The target is the ATP-dependent Clp protease adaptor ClpS from a Bacteroidota bacterium.

Target sequence: MNEESGKKELSRQEKGNDDRGWSLILHNDDHHTFDFVIGSLMEVLDHSAEQAEQCAFIAHTKGKCLVKKGHRDALLHQQGELARKGLVVSMKS

Starting nanobody, numbered sequentially along the chain: QVQLQESGGGLVQAGGSLRLSCAASGSSPIFRALGWYRQAPGKQREFVAISLLASTFEAGSVKGRFTISRDNAKNTVYLQMNSLEPEDTAVYYCNVERGSDQYWGQGTQVTVSA

Backbone model:
């Protein structure tokens, strides 16, 4: 295995082991429609309609909702995409 | 371009029932989000219930008393209001969402006397 292949494999292993257990949290806001939030969750997080609808409602009624668990780097990317749509999202471990 | 026609409001004594209807029309055959909001004098408009394609939700203050349902073939949403209380007195507004846009009906008055 050449040095380039070893670097890719090692990098993949380190991220996977270090990153698991993160949570992406959607926070309620007063500015977006249910339809926009639901559509955004389905598009960015690959939620089913049922998942996105439940998450949007929980965020609305409880102030926040855990919308995805996973690896840190993937969730950071998804957090960025949702933030660019104007949604308020945070991460925690 | 979305037209909303509300009906079913009126005066009722406490403990009574009313059924609100709202037909949505436009070029789109199905709306994902059809709902009801209400506004009492001097208060902010508040969420009452929403019918989504997969789910329905009612506000905690009306849960168990109000039931939302829809007829997708007619793009019509219904609000069955049971066990009405004077605190339910408000103008009830039909609401339709399309992406980031909201469309509102003119409102229908519901008055619950003691």
């Amino acid at each position: 295995m050449n040095e380039e292949s070893g670097k890719k494999e090692l990098s993949r292993q380190e991220k996977g082991n270090d990153d698991r257990g993160w949570s992406l949290i959607l926070h309620n806001d007063d500015h977006h429609t249910f339809d926009f939030v639901i559509g955004s969750l389905m598009e960015v997080l690959d939620h089913s309609a049922e998942q996105a609808e439940q998450c949007a409602f929980i965020a609305h009624t409880k102030g926040k909702c855990l919308v995805k668990k996973g690896h840190r780097d993937a969730l950071l990317h998804q957090q960025g995409e949702l933030a660019r749509k104007g949604l308020v999202v945070s991460m925690k471990s | 371009q979305v037209q909303l026609q509300e009906s079913g409001g009126g005066l009722v004594q406490a403990g009574g029932s009313l059924r609100l209807s709202c037909a949505a029309s436009g070029s789109s055959p199905i709306f994902r989000a059809l709902g009801w909001y209400r506004q009492a004098p001097g208060k902010q408009r508040e969420f009452v219930a929403i019918s989504l394609l997969a789910s329905t939700f009612e506000a905690g203050s009306v849960k168990g008393r109000f039931t939302i349902s829809r007829d997708n073939a007619k793009n019509t949403v219904y609000l069955q209001m049971n066990s009405l209380e004077p605190e339910d007195t408000a103008v009830y507004y039909c609401n339709v969402e399309r992406g980031s846009d909201q469309y509102w009906g003119q409102g229908t008055q519901v008055t619950v006397s003691a």

All structures and outcomes described here come from computational prediction of the binding interface, not from measurement.

## Step 1: D101H

Binder D101 sits in CDR3 and only grazes target T33. With histidine in its place, the predicted effect is neutral, and the starting design remains the parent. H101 makes the same glancing contact, which suggests that this position is too peripheral for the loss of its negative charge to matter.

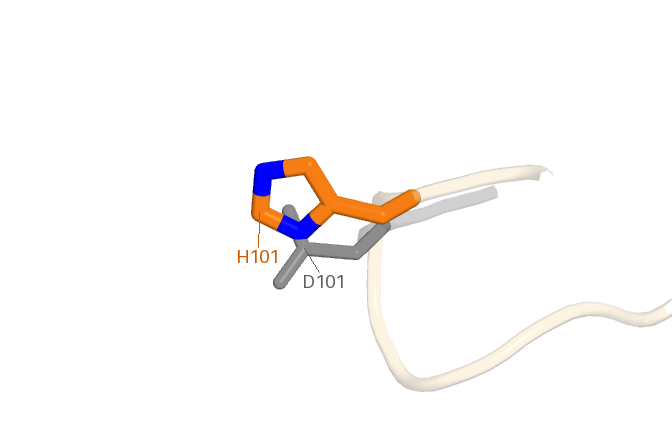
D101H, with the old side chain in gray and the new one in orange; target residues are blue in the close-ups, though none is near enough to be drawn here. In every panel, a dashed line is a polar contact in that particular model; only those that persist from model to model count as bonds in the text.

## Step 2: R32N/L52V/S55H

In CDR1, binder R32 forms a salt bridge with target D35 and lies against D35 and I38. In CDR2, binder L52 rests on target I38 and E53, while binder S55 hydrogen-bonds to E53 through both backbone and side chain.

The variant is predicted to bind far worse and is dropped. It cannot be placed reliably on the target, so its contacts are unknown. Removing a positive charge, shortening a hydrophobic side chain and replacing a small hydroxyl with a ring could each do harm, but their effects cannot be separated.

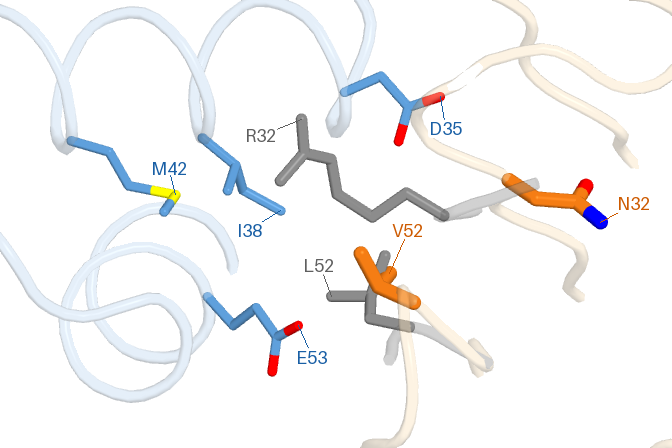
L52V and R32N, shown with target D35, I38, M42 and E53.

## Step 3: E97I/G99D

Both edits fall in CDR3. Binder E97 lies against target T33 and F34 and hydrogen-bonds to the backbone of F34 and D35. The backbone of binder G99 bonds to target T33 and D35.

The pair underperforms badly in silico, yielding no trustworthy binding pose, and the parent stays. Target F34 and D35 lie at the start of a helix, where exposed backbone NH groups typically welcome a carboxylate. Isoleucine's side chain cannot accept their hydrogen bonds, and aspartate at binder position 99 would bring negative charge near target D35. Either edit could account for the loss.

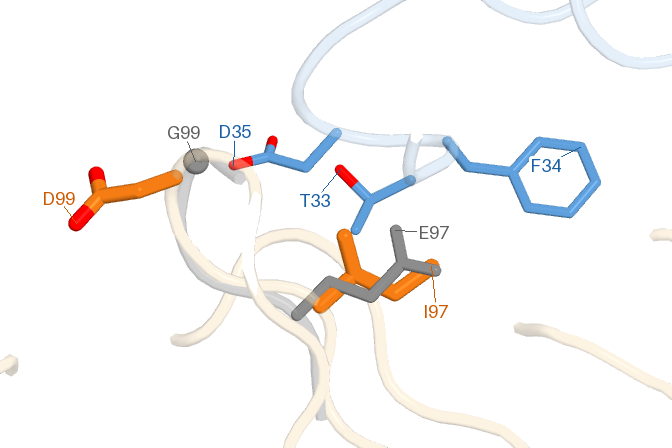
E97I and G99D, with the variant laid onto the parent's pose beside target T33, F34 and D35.

## Step 4: L53V/S100P

Binder L53 in CDR2 has only slight contact with target E53, and binder S100 in CDR3 skims target T33 and F36. Together the edits are expected to enhance affinity, and the variant becomes the parent.

The backbone of V53 now hydrogen-bonds to target E53, and P100 settles against target F36, although binder R32 loses its contact with target I38. A branched valine and a rigid proline may steady their loops in useful conformations. Neither edit is tested alone, so the gain belongs to the pair.

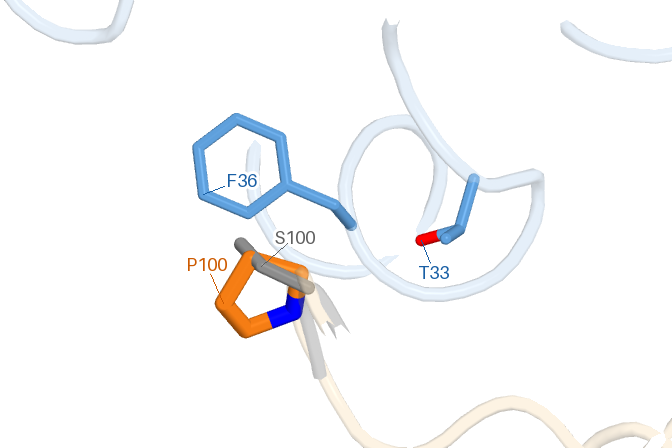
S100P beside target T33 and F36.

## Step 5: R98N

Binder R98, in CDR3, makes marginal contact with target D35. The asparagine variant is predicted to bind better and is carried forward. N98 is just as marginal a neighbor of D35, so the contacts do not explain the gain. Although the arginine lies near an acid, it has no salt bridge to lose.

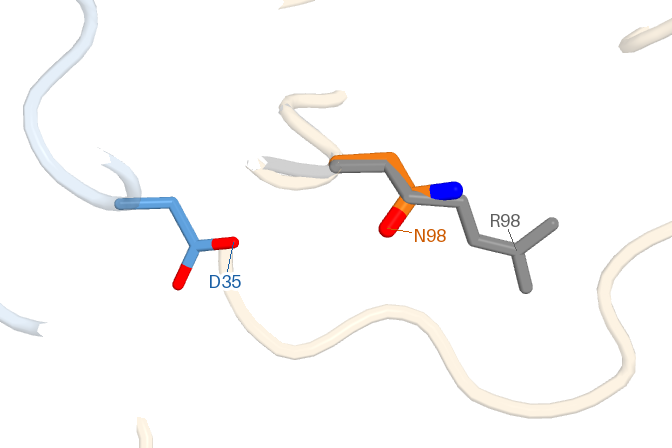
R98N next to target D35.

## Step 6: I30K/A33T/L52F

In CDR1, binder I30 has no consistent contact with the target, and binder A33 only brushes target D35. In CDR2, binder L52 rests on target I38 and E53. The predicted effect of the three edits is positive, and all pass into the parent.

Binder T33 gains a hydrogen bond to target D35, and F52 keeps the leucine's partners while also reaching target F34. K30 stays off the interface. Elsewhere, binder I50 picks up target F57, while packing is lost between binder F47 and target F34, binder F57 and target E53, and binder P100 and target F36. The new hydroxyl and the ring's wider coverage of the hydrophobic patch are both plausible sources of the gain.

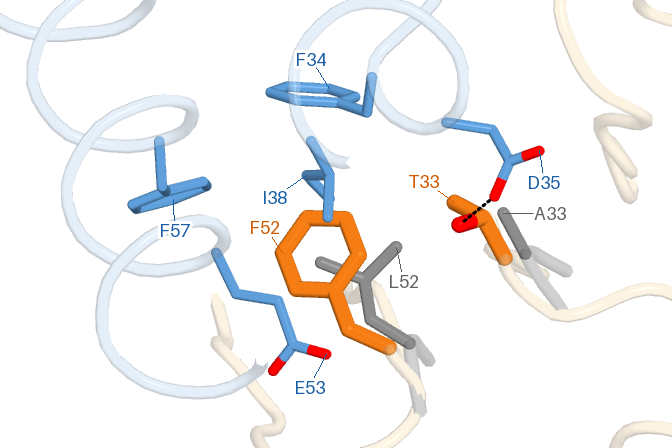
L52F and A33T among target F34, D35, I38, E53 and F57.

## Step 7: F52Y/F57V

Binder F52 contacts target F34, I38 and E53, and binder F57, also in CDR2, leans on target Q54 and F57. This combination is expected to reduce affinity sharply and is not kept.

Y52 has the same partners as the phenylalanine. Binder V57 still meets target F57 but no longer reaches Q54, and binder T33 loses its hydrogen bond to target D35. The smaller valine probably covers less of the helix, and the tyrosine hydroxyl may disturb the fit nearby.

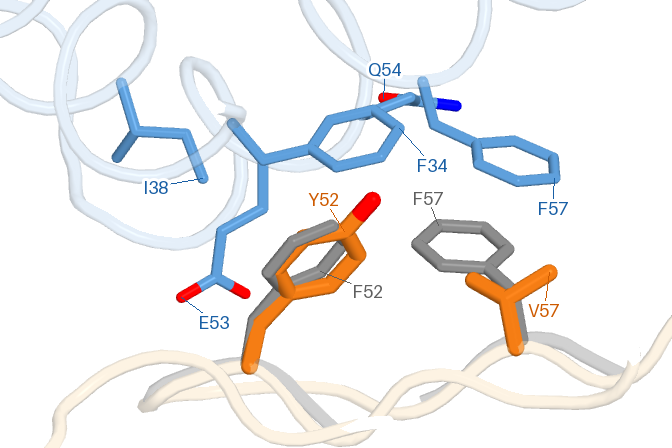
F52Y and F57V with target F34, I38, E53, Q54 and F57.

## Step 8: F52H

Histidine replaces the binder ring that spans target F34, I38 and E53. This single edit has a strongly negative predicted effect, so the parent keeps F52.

H52 stays against target I38 and E53 and even adds a hydrogen bond to E53, but it lets go of F34. Binder V53 loses its backbone bond to target E53, and binder A54 comes away from target A49 and E50. A smaller, polar ring seems a poor match for the hydrophobic patch, and its new bond apparently cannot make up for a less well seated CDR2.

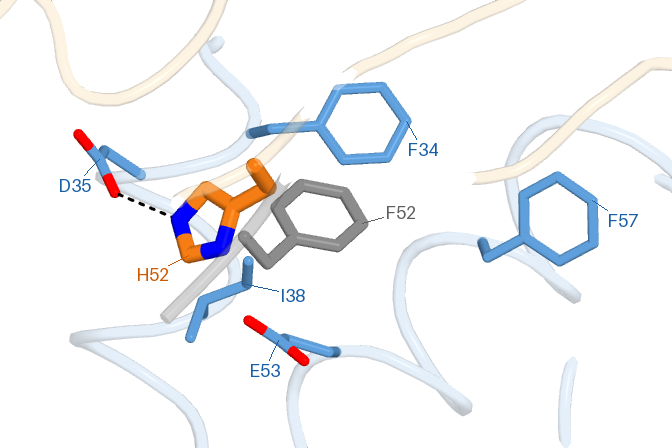
F52H surrounded by target F34, D35, I38, E53 and F57.

## Step 9: F52Y/V53P

In the parent, F52 lies across target F34, I38 and E53, and the backbone of its neighbor V53 bonds to target E53. The variant underperforms by a wide margin in silico and is set aside.

Y52 retains the ring's contacts and extends to target F57, but P53 hardly meets target E53, and the bond from binder T33 to target D35 disappears. Proline lacks a backbone NH and restricts the loop's shape, either of which could explain the lost backbone bond. Both tyrosine variants lose the binder T33 bond, which casts suspicion on the added hydroxyl, though each also carries a second edit.

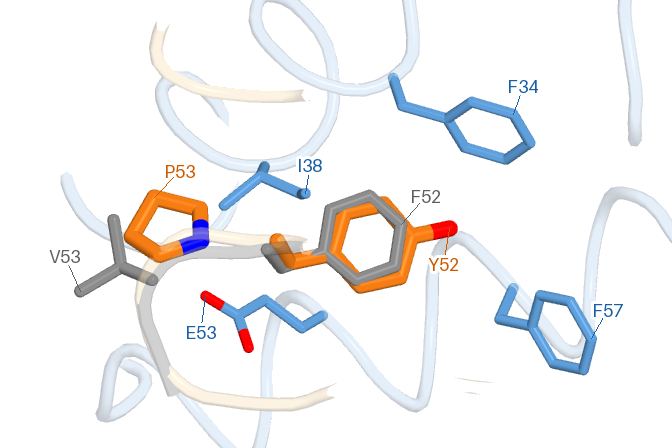
F52Y and V53P near target F34, I38, E53 and F57.

## Step 10: S28D/F52M

Binder S28, in CDR1, makes no lasting contact with the target, whereas F52 sits on target F34, I38 and E53. The pair is predicted to bind worse, and the parent is unchanged.

D28 also stays clear of the target, and M52 reaches the same residues as the ring. However, binder T33 loses its bond to target D35, and binder I50 parts from target F57. Methionine is hydrophobic but flexible, and may support its neighbors less well. An added acid might also be unfavorable against this acidic site.

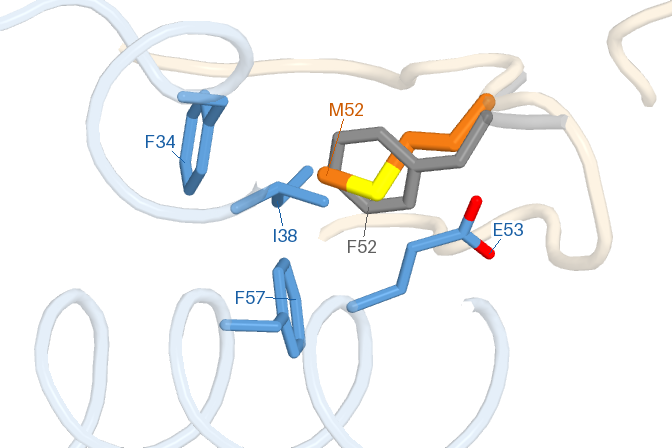
F52M with target F34, I38, E53 and F57.

## Step 11: I50Y/E97N

Binder I50, in CDR2, nestles against target F34 and F57. Binder E97 touches target T33 and F34 and bonds to the backbone of F34 and D35. A large drop in affinity is expected from these edits, and neither is retained.

The modelled complex is too uncertain to assign contacts. Tyrosine may be too bulky beside the target's aromatic rings, while asparagine is shorter than glutamate and lacks the charge that suits the start of a helix.

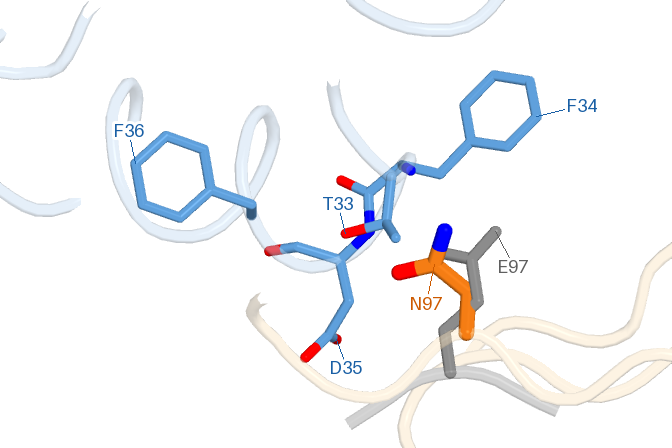
E97N, with the variant superimposed on the parent's pose near target T33, F34, D35 and F36.

## Step 12: N98D/P100S

Both CDR3 residues are at the fringe of the parent's interface, with N98 brushing target D35 and P100 only skimming target T33 and F36. The variant performs about the same in silico, and the parent stays.

D98 places a negative charge close to target D35, and S100 keeps the proline's faint contacts. These positions appear tolerant, even of a like charge, although opposing effects of the two edits could cancel.

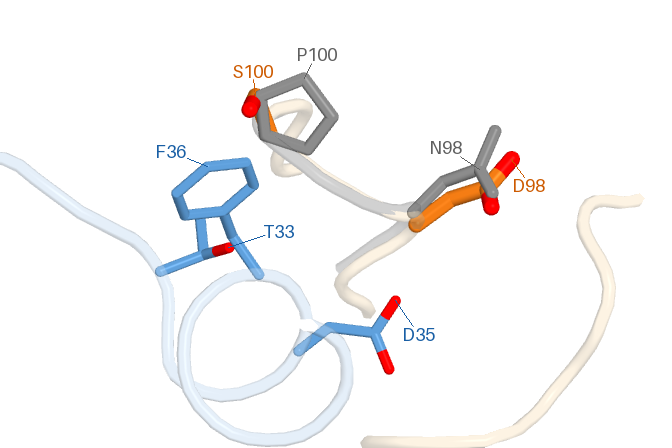
P100S and N98D alongside target T33, D35 and F36.

## Step 13: T33G/F52I

Binder T33 hydrogen-bonds to target D35, and binder F52 covers target F34, I38 and E53. With both replaced, the design is predicted to bind much worse and is discarded.

G33 has no stable contact, and I52 holds target F34 and I38 but not E53. Binder V53 loses its backbone bond to target E53, and binder A54 leaves target A49. New contacts, from binder F47 to target F34 and H60 and between the backbones of binder G99 and target F36, do not compensate. The missing hydroxyl and isoleucine's shorter reach are both likely contributors.

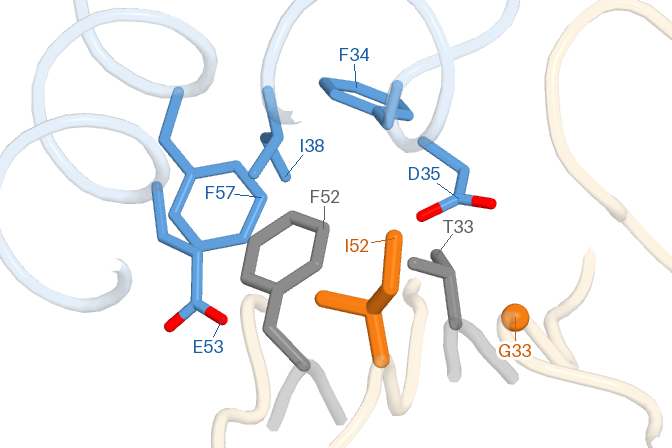
F52I and T33G with target F34, D35, I38, E53 and F57.

## Step 14: G99I

Binder G99 uses its backbone to hydrogen-bond to target T33 and D35. Isoleucine here is expected to reduce affinity greatly, so the glycine stays.

I99 presses against target D35, but the backbone bonds are gone, and the carboxylate of binder E97 now lies close to that of D35. Having no side chain probably lets glycine bring CDR3 tight against the start of the helix, an approach that a bulky, branched residue would obstruct.

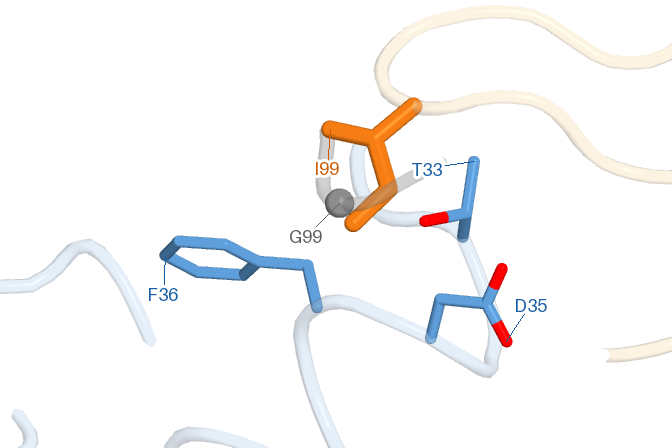
G99I beside target T33, D35 and F36.

## Step 15: V53K/E97D

Binder V53 makes a backbone bond to target E53, while binder E97 rests on target T33 and F34 and bonds to the backbone of F34 and D35. The predicted effect is severely negative, and the edits are not carried forward.

No dependable pose emerges. Aspartate keeps the charge but is one methylene shorter, so it may fail to reach the target backbone. That would fit the other variants at position 97, but the lysine could also be responsible.

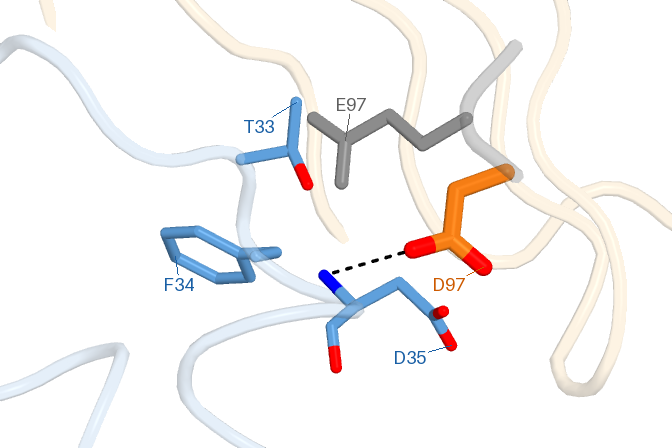
E97D, with the variant overlaid on the parent's pose by target T33, F34 and D35.

## Step 16: F52M

Methionine again replaces binder F52 over target F34, I38 and E53, this time without S28D. The variant underperforms the parent in silico and is not adopted.

M52 keeps those partners, and target F36 gains a backbone bond with binder G99 and contact with binder P100. As in step 10, though, binder I50 loses target F57. Methionine alone is thus enough to lower predicted affinity, probably because a flexible chain fills this space less well than a flat, rigid ring.

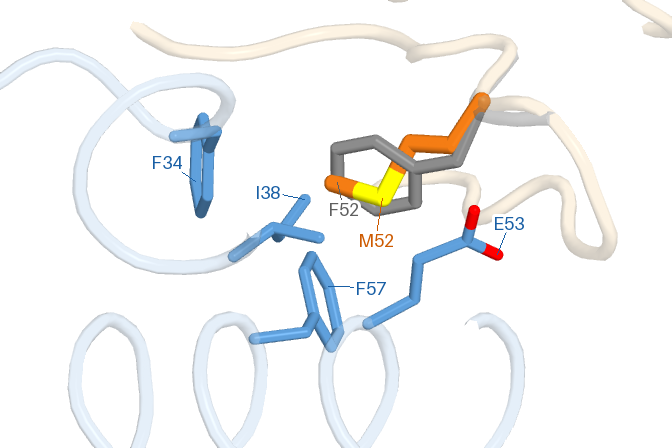
F52M as a single edit, with target F34, I38, E53 and F57.

## The resulting design

The best design is the one from step 6: QVQLQESGGGLVQAGGSLRLSCAASGSSPKFRTLGWYRQAPGKQREFVAISFVASTFEAGSVKGRFTISRDNAKNTVYLQMNSLEPEDTAVYYCNVENGPDQYWGQGTQVTVSA

It carries I30K/A33T/L52F/L53V/R98N/S100P and is predicted to bind far better than the starting nanobody, with a confidently modelled interface.

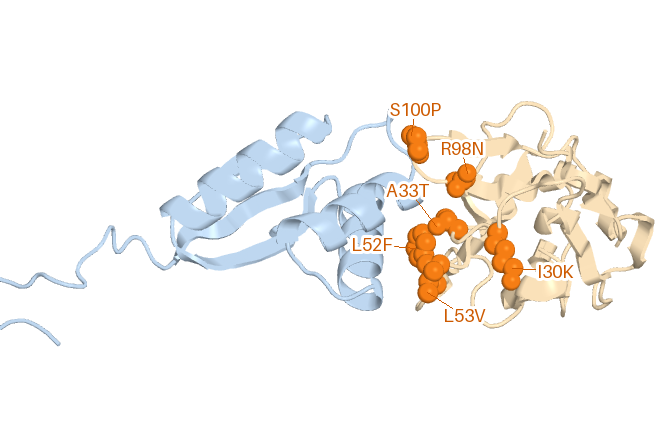
The whole final complex, with the target in pale blue, the binder in pale orange and the side chains that differ from the start as orange spheres.

## What this target wants

Over the hydrophobic patch of target F34, I38 and F57, the predictions favor nonpolar side chains: phenylalanine at binder position 52, supported by binder F47, I50 and F57. At 52, methionine is plainly worse and histidine far worse. Tyrosine, isoleucine and valine there appear only in combinations, all of which fare very poorly, as do those containing binder I50Y or F57V.

At the start of the helix around target T33 to D35, the predictions favor glutamate at binder position 97 and glycine at 99, with binder Q102 resting on target T33. The case for glycine comes from a single edit. The case for glutamate's length and charge is less direct: every replacement leaves the pose uncertain, but each comes with another edit. Target D35 is also met by a salt bridge from binder R32 and a hydrogen bond from binder T33.

Around target E53, the favored design offers backbone hydrogen bonds from binder V53, A54 and S55, plus the small hydroxyl of S55. Edits likely to distort this stretch, such as proline at 53, are best avoided, along with a polar ring at 52, a shorter or uncharged residue at 97 and bulk at 99. Binder positions 98, 100 and 101 appear to leave more room for variation, although the predictions prefer asparagine to arginine at 98.